# Tuning a minibinder against ribosomal protein uL6

The target is large ribosomal subunit protein uL6 from Ralstonia pickettii: MSRVGKAPIALPKGAEVNFAGGLLTVKGPLGTLTQPIHSLVKVNTDNGTITFAPADESREANALQGTMRALTANMVKGVTTGFERKLNLVGVGYRASVQGTALKLQLGFSHDVIHEMPEGVKAETPTQTEIIIKGSDKQKVGQVAAEVRGYRPPEPYKGKGVRYADERVILKETKKK

The starting binder has 63 residues: NEELREERDFALEHVEQLEDLLRRRNYLYKVNGETIPLSEKNARKIYRHFKEGLEEYERRLAQ

Modelled complex:
């Protein structure tokens, strides 16, 4: 039985929740997200909090209750504070800029890479070598960041490419020549 | 020419993986130990960039 999954989720100011027809909806300044809630999980949205309980004592109900709570906590954070993932460009002449709703990358290919952002996700380039992917949906933000990194991943000799800001890149030996 | 050969070899490695993914219609792209699920559209886009890069590197090395 997970005790973390039973902890209430406090709704911050600006967030609203509605649970009807098995569908939990969370609205905030950054958008609205909706999540179906499994029938084995009971939801209570009173008193500015969201709580979850399993419908029975089965392992499945306990696991689902924890999962639904975790997803809902992410929804609340996403629509109030948002999620972001930072990427760095490493390499001479590698640059990033935002063009409308698209991210333009100069990665040493014959043509610039243009990545269109999906709905609810946007990119910022604080410098020409830094990218911040932002959105209310944690999974979408993570997927877009992974796709952007995938255009030119860090190569093993000098580490040139697109990397997560917190990524450890292991290089191959480059000396004794 | 050593940097150009490194760029060619890196591009070739990715082109070969992406051609295999596209042929098998199984878009699980391996990047530095991470497996990234891609849509067919994104896989073809990454492939196009690496393929065009590889062709340019090979052209320059032939001179």
């Amino acid at each position: 039985m997970s005790r973390v999954g039973k902890a209430p989720i406090a709704l911050p100011k600006g967030a609203e929740v509605n649970f009807a027809g098995g569908l939990l909806t969370v609205k905030g300044p950054l958008g609205t997200l909706t999540q179906p809630i499994h029938s084995l999980v009971k939801v209570n949205t009173d008193n500015g909090t969201i709580t979850f309980a399993p419908a029975d004592e089965s392992r499945e109900a306990n696991a689902l209750q924890g999962t639904m709570r975790a997803l809902t906590a992410n929804m609340v954070k996403g629509v109030t504070t948002g999620f972001e993932r930072k990427l760095n460009l490493v390499g001479v002449g590698y640059r990033a800029s935002v063009q409308g709703t698209a991210l333009k990358l100069q990665l040493g290919f014959s043509h610039d890479v243009i990545h269109e952002m999906p709905e609810g996700v946007k990119a910022e380039t604080p410098t020409q070598t830094e990218i911040i992917i932002k959105g209310s949906d944690k999974q979408k933000v993570g997927q877009v960041a992974a796709e952007v990194r995938g255009y030119r991943p860090p190569e093993p000799y000098k580490g040139k490419g697109v990397r997560y800001a917190d990524e450890r890149v292991i290089l191959k030996e480059t000396k004794k020549k | 020419n050593e940097e150009l050969r490194e760029e060619r070899d890196f591009a070739l490695e990715h082109v070969e993986q992406l051609e295999d993914l596209l042929r098998r219609r199984n878009y699980l792209y391996k990047v530095n130990g991470e497996t990234i699920p891609l849509s067919e559209k994104n896989a073809r886009k990454i492939y196009r960039h690496f393929k065009e890069g590889l062709e340019e590197y090979e052209r320059r090395l032939a001179q």

The target site includes a helix bearing Glu147, Arg149, Gly150 and Tyr151, the following loop with Arg152, Pro153, Lys158 and Lys160, and a stretch from Phe109 to His115. Below, residues numbered up to 63 are the binder's, and higher numbers are the target's. All structures and effects on binding are computed from a model of the interface, not measured.

## Round 1

The binder takes tryptophan in place of Glu7 and histidine in place of Glu52. Glu7, on the first helix, forms salt bridges with Arg152 and Lys160; Glu52, on the second, hydrogen-bonds to His111.

The calculation strongly disfavors the pair and yields no reliable pose. Removing acids from beside a basic surface may be responsible.

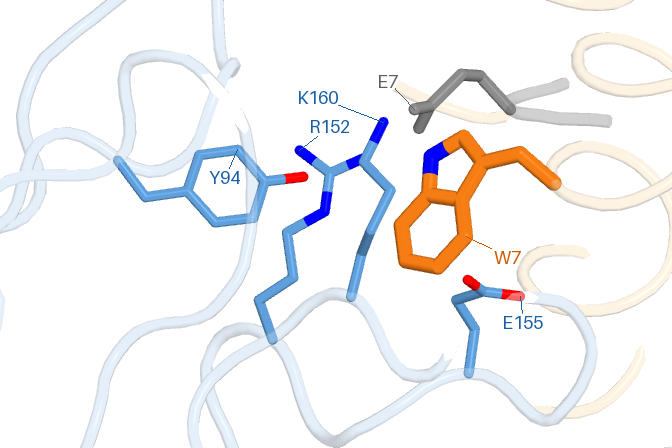
Tryptophan (orange) in place of Glu7 (gray), with target Arg152, Glu155 and Lys160 (blue). Dashes in these pictures mark polar contacts in a single prediction; the discussion ignores those that don't recur across predictions.

## Round 2

Leucine goes in place of Val31, a first-strand residue resting on Pro153, and phenylalanine in place of second-helix His49, which touches Phe109, His111 and Val113.

This is heavily disfavored. The binder cannot be placed with confidence, perhaps because these spots tolerate little extra bulk.

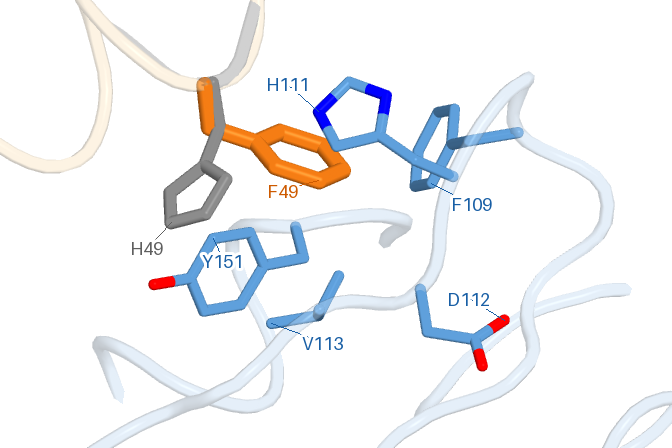
Phenylalanine in place of His49, overlaid near target Phe109, His111 and Val113.

## Round 3

This round puts tyrosine in place of Glu6, tryptophan in place of Val31 and tyrosine in place of Ile46. The originals respectively graze Lys158, meet Pro153 and lean on Tyr151.

The calculation is indifferent, so the starting sequence remains the working design. In a shifted pose, Tyr6 lies along Glu155 to Tyr157, Trp31 keeps Pro153, and Tyr46 hydrogen-bonds to Glu147's backbone. Lost salt bridges to Lys158 and Lys160 may offset these gains.

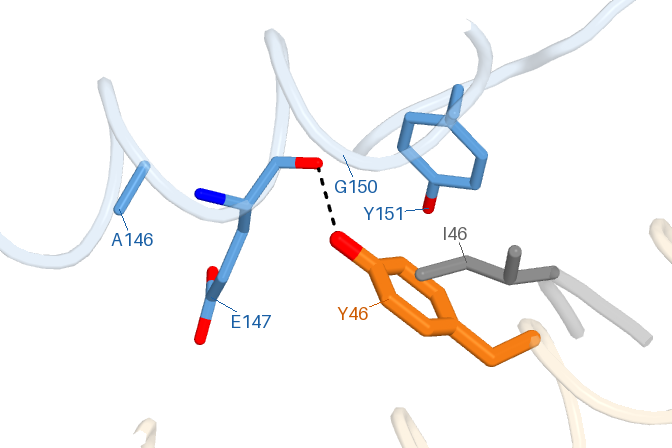
Tyrosine in place of Ile46, with target Glu147, Gly150 and Tyr151.

## Round 4

Glutamine comes in place of Glu3, which pairs with Lys158, and arginine in place of Leu38, a loop residue brushing Glu147.

The variant is sharply disfavored and lacks a dependable pose. Both substitutions make the binder more positive, which probably suits this basic site poorly.

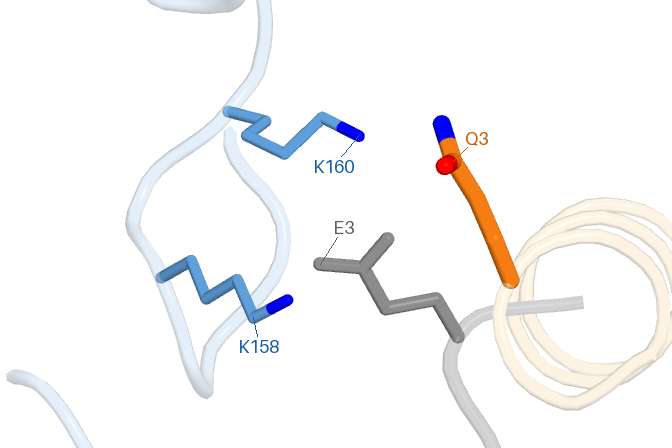
Glutamine in place of Glu3, with target Lys158 and Lys160.

## Round 5

Next come glutamate in place of Phe10 and methionine in place of Glu34. First-helix Phe10 covers Pro153, Glu155 and Pro156, while second-strand Glu34 bonds with Arg149 and Tyr164.

The calculation disfavors this by a wide margin, leaving the pose uncertain. A charge against the prolines, or the missing salt bridge, could explain it.

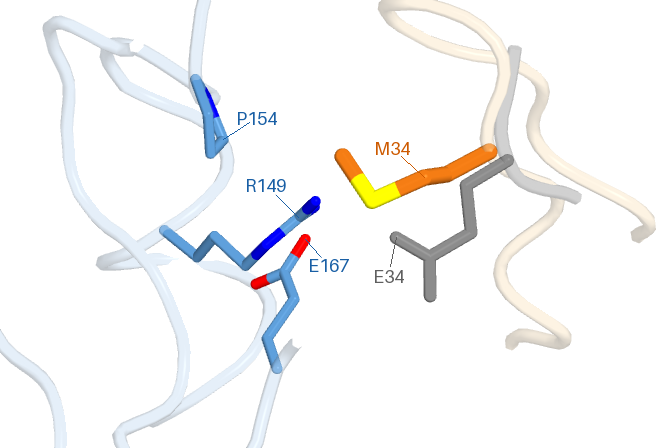
Methionine in place of Glu34, overlaid near target Arg149, Pro154 and Glu167.

## Round 6

Alanine stands in place of both Glu7 and Tyr29, and valine in place of Ile46. Glu7 pairs with Arg152 and Lys160, Tyr29 covers Gly150, and Ile46 meets Tyr151.

The set is strongly disfavored, with no trustworthy pose. Shortening all three plausibly removes too much contact surface.

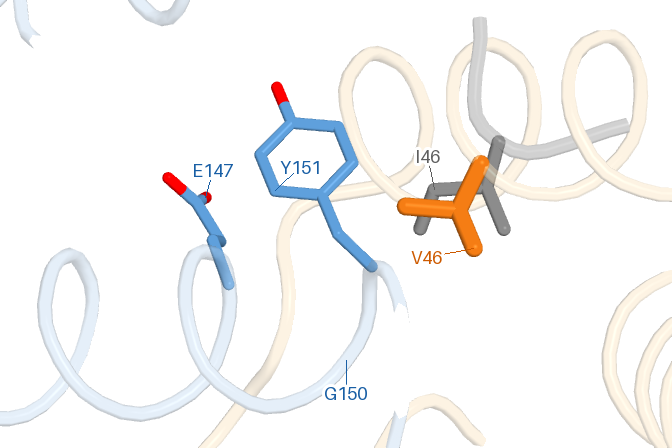
Valine in place of Ile46, with target Glu147, Gly150 and Tyr151.

## Round 7

Lysine goes in place of Pro37, whose backbone hydrogen-bonds to Gln143, and tyrosine in place of second-helix Phe50, which contacts Phe109 and Pro153.

The result is heavily disfavored, and no clear pose emerges. Losing proline's rigidity might unsettle the second strand, though neither substitution is tested alone.

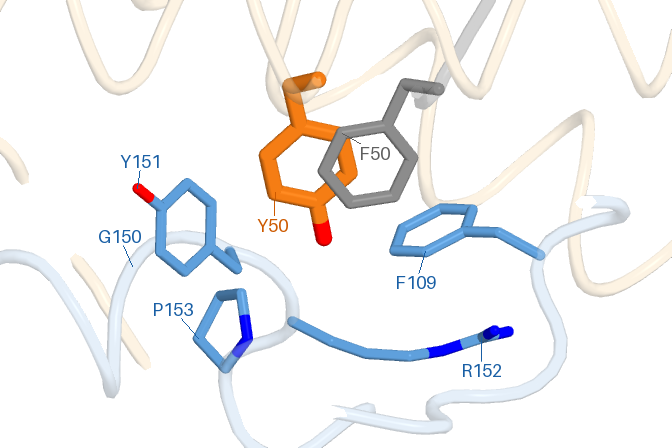
Tyrosine in place of Phe50, with target Phe109, Tyr151 and Pro153.

## Round 8

The binder receives tyrosine in place of both Glu7 and Val31, and leucine in place of Glu52. The originals engage Arg152 and Lys160, Pro153, and His111, respectively.

The calculation strongly disfavors the trio and cannot settle on a pose. As in round 1, losing two acids is a possible cause.

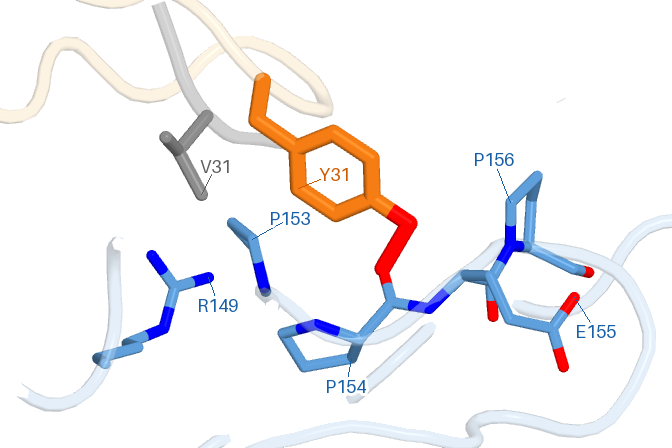
Tyrosine in place of Val31, with target Arg149, Pro153 and Pro154.

## Round 9

The second helix takes methionine in place of Asn42, which hydrogen-bonds to Glu147, and tyrosine in place of Phe50, which lies against Phe109 and Pro153.

The pair is favored and becomes the working design. Met42 stretches across His115, Glu147 and Tyr151, and Tyr50 keeps the old ring's partners, although Glu7 loses Arg152. Methionine's broader packing may help, and round 7's result now points toward Lys37.

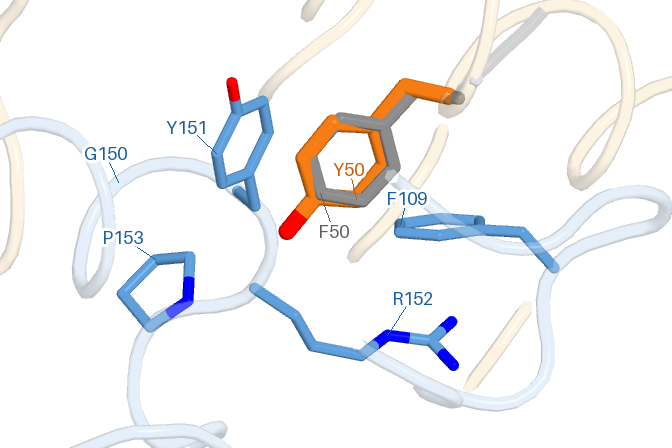
Tyrosine in place of Phe50, with target Phe109, Arg152 and Pro153.

## Round 10

Here tryptophan is in place of Tyr29, aspartate in place of Asn32 and lysine in place of Arg60. Tyr29 covers Gly150, loop residue Asn32 hydrogen-bonds to Pro154's backbone, and Arg60 has no lasting target contact.

The calculation favors the set, and all three carry forward. Trp29 still covers Gly150 and Lys60 stays free, while Asp32 forms a salt bridge with Arg149 that may outweigh repulsion from nearby Glu167. Glu7 also regains Arg152, and Tyr50 hydrogen-bonds to Tyr151's backbone.

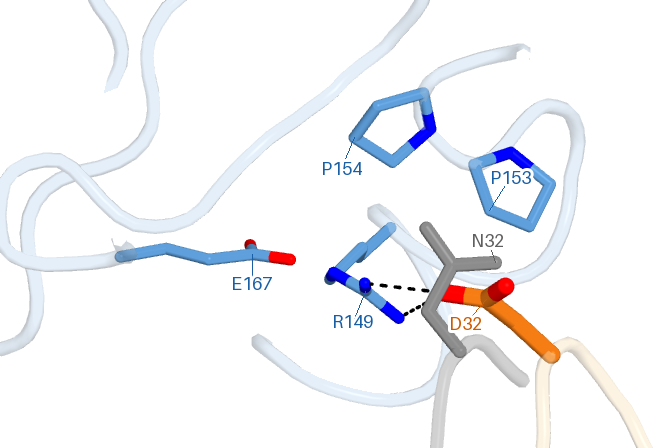
Aspartate in place of Asn32, with target Arg149, Pro154 and Glu167.

## Round 11

Asparagine returns in place of Asp32, the partner of Arg149, and also appears in place of second-helix Gly53, which skims Ser110 and His111.

This is disfavored. Asn32 bonds to Pro154's backbone, and Asn53 reaches Gly108, Phe109 and Arg152. These contacts apparently fail to repay the lost salt bridges to Arg149 and, from Glu7, to Arg152.

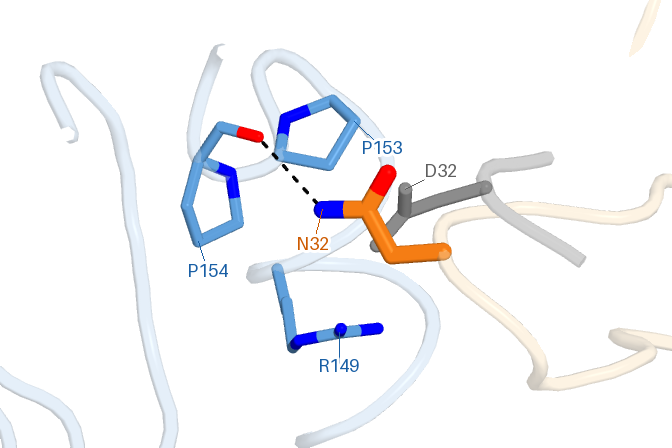
Asparagine in place of Asp32, with target Arg149, Pro153 and Pro154.

## Round 12

Glutamine enters in place of Glu2, which pairs with Lys176, and isoleucine in place of His49, which nestles against Phe109, Val113 and Tyr151.

The calculation disfavors the change. Ile49 keeps those neighbors, but Gln2 finds no steady partner and Tyr50 loses its backbone hydrogen bond, so the cost may lie in polar contacts.

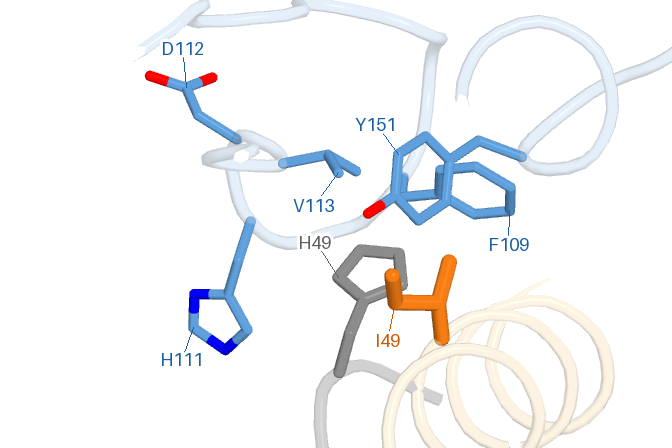
Isoleucine in place of His49, with target Phe109, Val113 and Tyr151.

## Round 13

The substitutions are glutamate in place of Phe10, proline in place of Val31 and glutamine in place of Lys45. Phe10 now touches Phe109, Val31 meets Gly150 and Pro153, and Lys45 hydrogen-bonds to Ile114's backbone.

Together they are sharply disfavored. Gln45 keeps that bond and adds one to Tyr151, and Pro31 retains Pro153, but Glu10 hardly reaches the target. The lost ring and a strand-distorting proline are plausible causes.

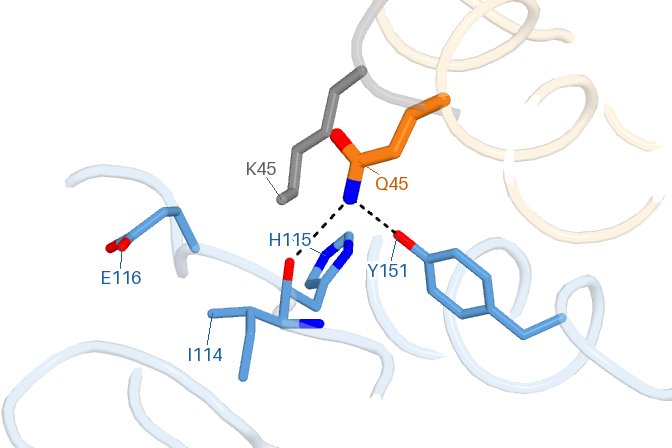
Glutamine in place of Lys45, with target Ile114, His115 and Tyr151.

## Round 14

This variant has tyrosine in place of Trp29, methionine in place of Glu34 and tryptophan in place of Tyr50. Trp29 covers Gly150, Glu34 pairs with Arg149, and Tyr50 contacts Phe109 and Tyr151's backbone.

It is neither favored nor disfavored, so the working design stands. Tyr29 still covers Gly150, and Met34 only grazes Tyr164. Trp50 preserves the backbone hydrogen bond and packs more widely, perhaps balancing the lost salt bridge.

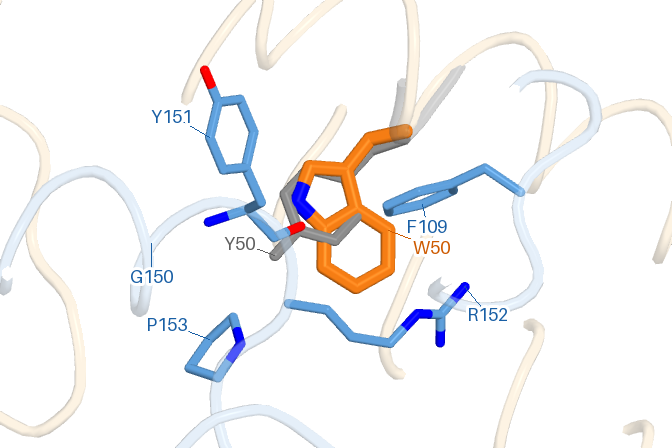
Tryptophan in place of Tyr50, overlaid near target Phe109, Tyr151 and Arg152.

## Round 15

Glutamine goes in place of Glu7, tyrosine in place of Leu38 and leucine in place of His49. Glu7 pairs with Arg152, Leu38 touches Glu147, and His49 meets Phe109, Val113 and Tyr151.

The calculation heavily disfavors this. Gln7 turns to Glu155, Tyr38 makes only glancing contact, and Leu49 stays packed. The pose moves, separating Trp29 from Gly150 and Asp32 from Arg149, which likely contributes.

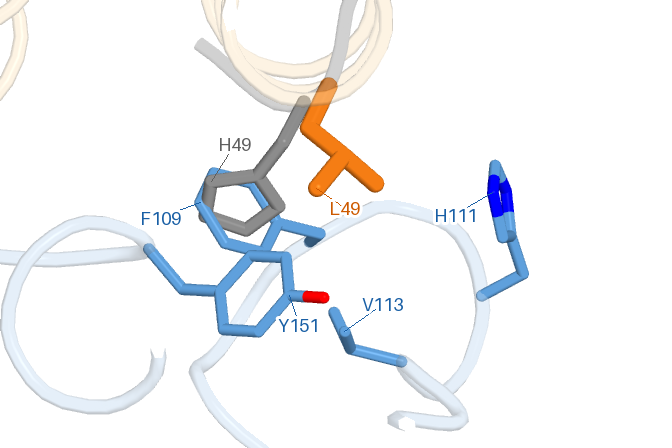
Leucine in place of His49, overlaid near target Phe109, His111 and Val113.

## Round 16

The binder takes arginine in place of Glu6, tyrosine in place of Phe10 and glutamine in place of Arg48. Among the originals, only Phe10 has a steady target partner, Phe109.

The set is slightly favored and joins the working design. Arg6 lies against Tyr157, Tyr10 rests on Pro153, and Gln48 stays free. Glu3 regains Lys158 while Glu34 loses Arg149, a trade that may keep the gain small.

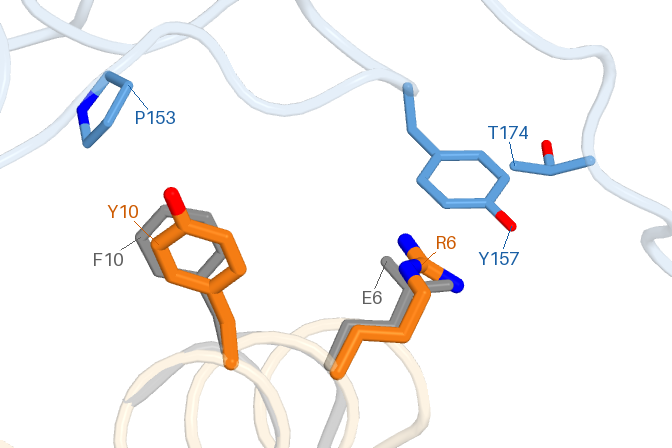
Tyrosine in place of Phe10 and arginine in place of Glu6, overlaid near target Pro153 and Tyr157.

## Round 17

Glutamate comes in place of Arg6, and phenylalanine in place of both Tyr10 and Tyr50. Arg6 touches Tyr157, Tyr10 touches Pro153, and Tyr50 hydrogen-bonds to the backbone of Gly150 and Tyr151.

These reversions are strongly disfavored. All three new residues still pack, but Phe50 has no hydroxyl for the backbone bonds. That loss is the likeliest cause, since the design with Glu6 and Phe10 trails only slightly in round 16.

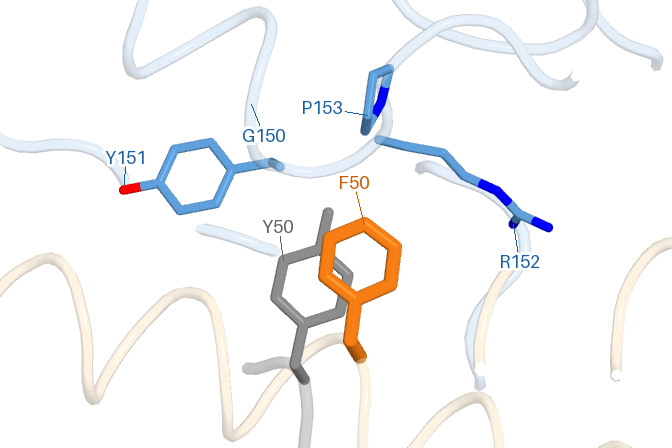
Phenylalanine in place of Tyr50, with target Gly150, Tyr151 and Pro153.

## Round 18

Glutamate goes in place of Arg6, which lies on Tyr157, and glutamine in place of Gly53, which brushes Phe109 and His111.

The calculation disfavors the pair by a wide margin. Glu6 keeps Tyr157 and reaches Thr174 and Lys175, while Gln53 meets Phe109 and Arg152. As in round 11, Glu7 loses Arg152, suggesting that an amide at position 53 competes for it.

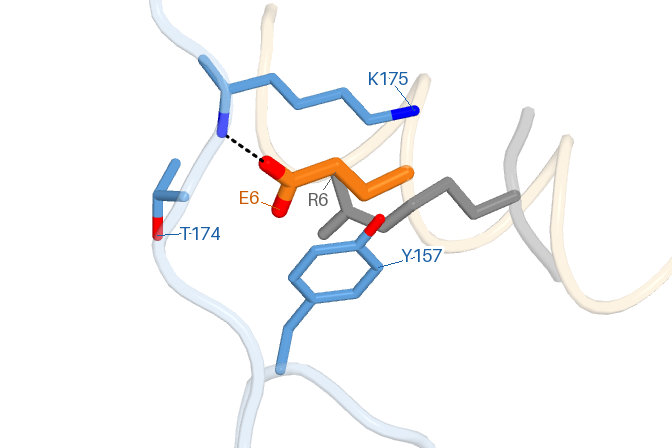
Glutamate in place of Arg6, with target Tyr157, Thr174 and Lys175.

## What the predictions favor

The best design comes from round 16 and carries the substitutions of rounds 9, 10 and 16. It is strongly favored over the start, with a confidently predicted interface: NEELRRERDYALEHVEQLEDLLRRRNYLWKVDGETIPLSEKMARKIYQHYKEGLEEYERKLAQ

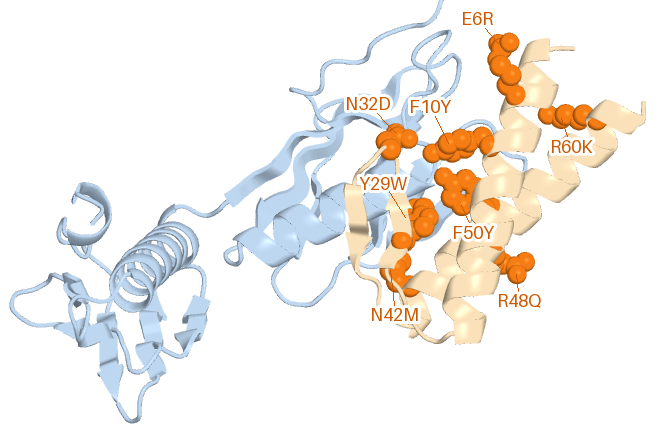
The final complex, with the target pale blue, the binder pale orange and the substituted side chains as orange spheres.

The predictions favor acids facing the target's basic residues: Glu3 at Lys158 and Lys160, Glu7 at Arg152, and Asp32 at Arg149. They also favor packing from an aromatic ring at position 10 and valine at 31 against Pro153, an aromatic at 29 over Gly150, and methionine at 42 beside His115. Position 50 appears best served by a ring that can donate a hydrogen bond to the target backbone at Tyr151.

Variants that remove Glu3 or Glu7, put glutamate at 10 or lysine at 37, make His49 purely hydrophobic, or replace Gly53 with an amide are all disfavored. Because substitutions always come in groups, each of these preferences remains an inference.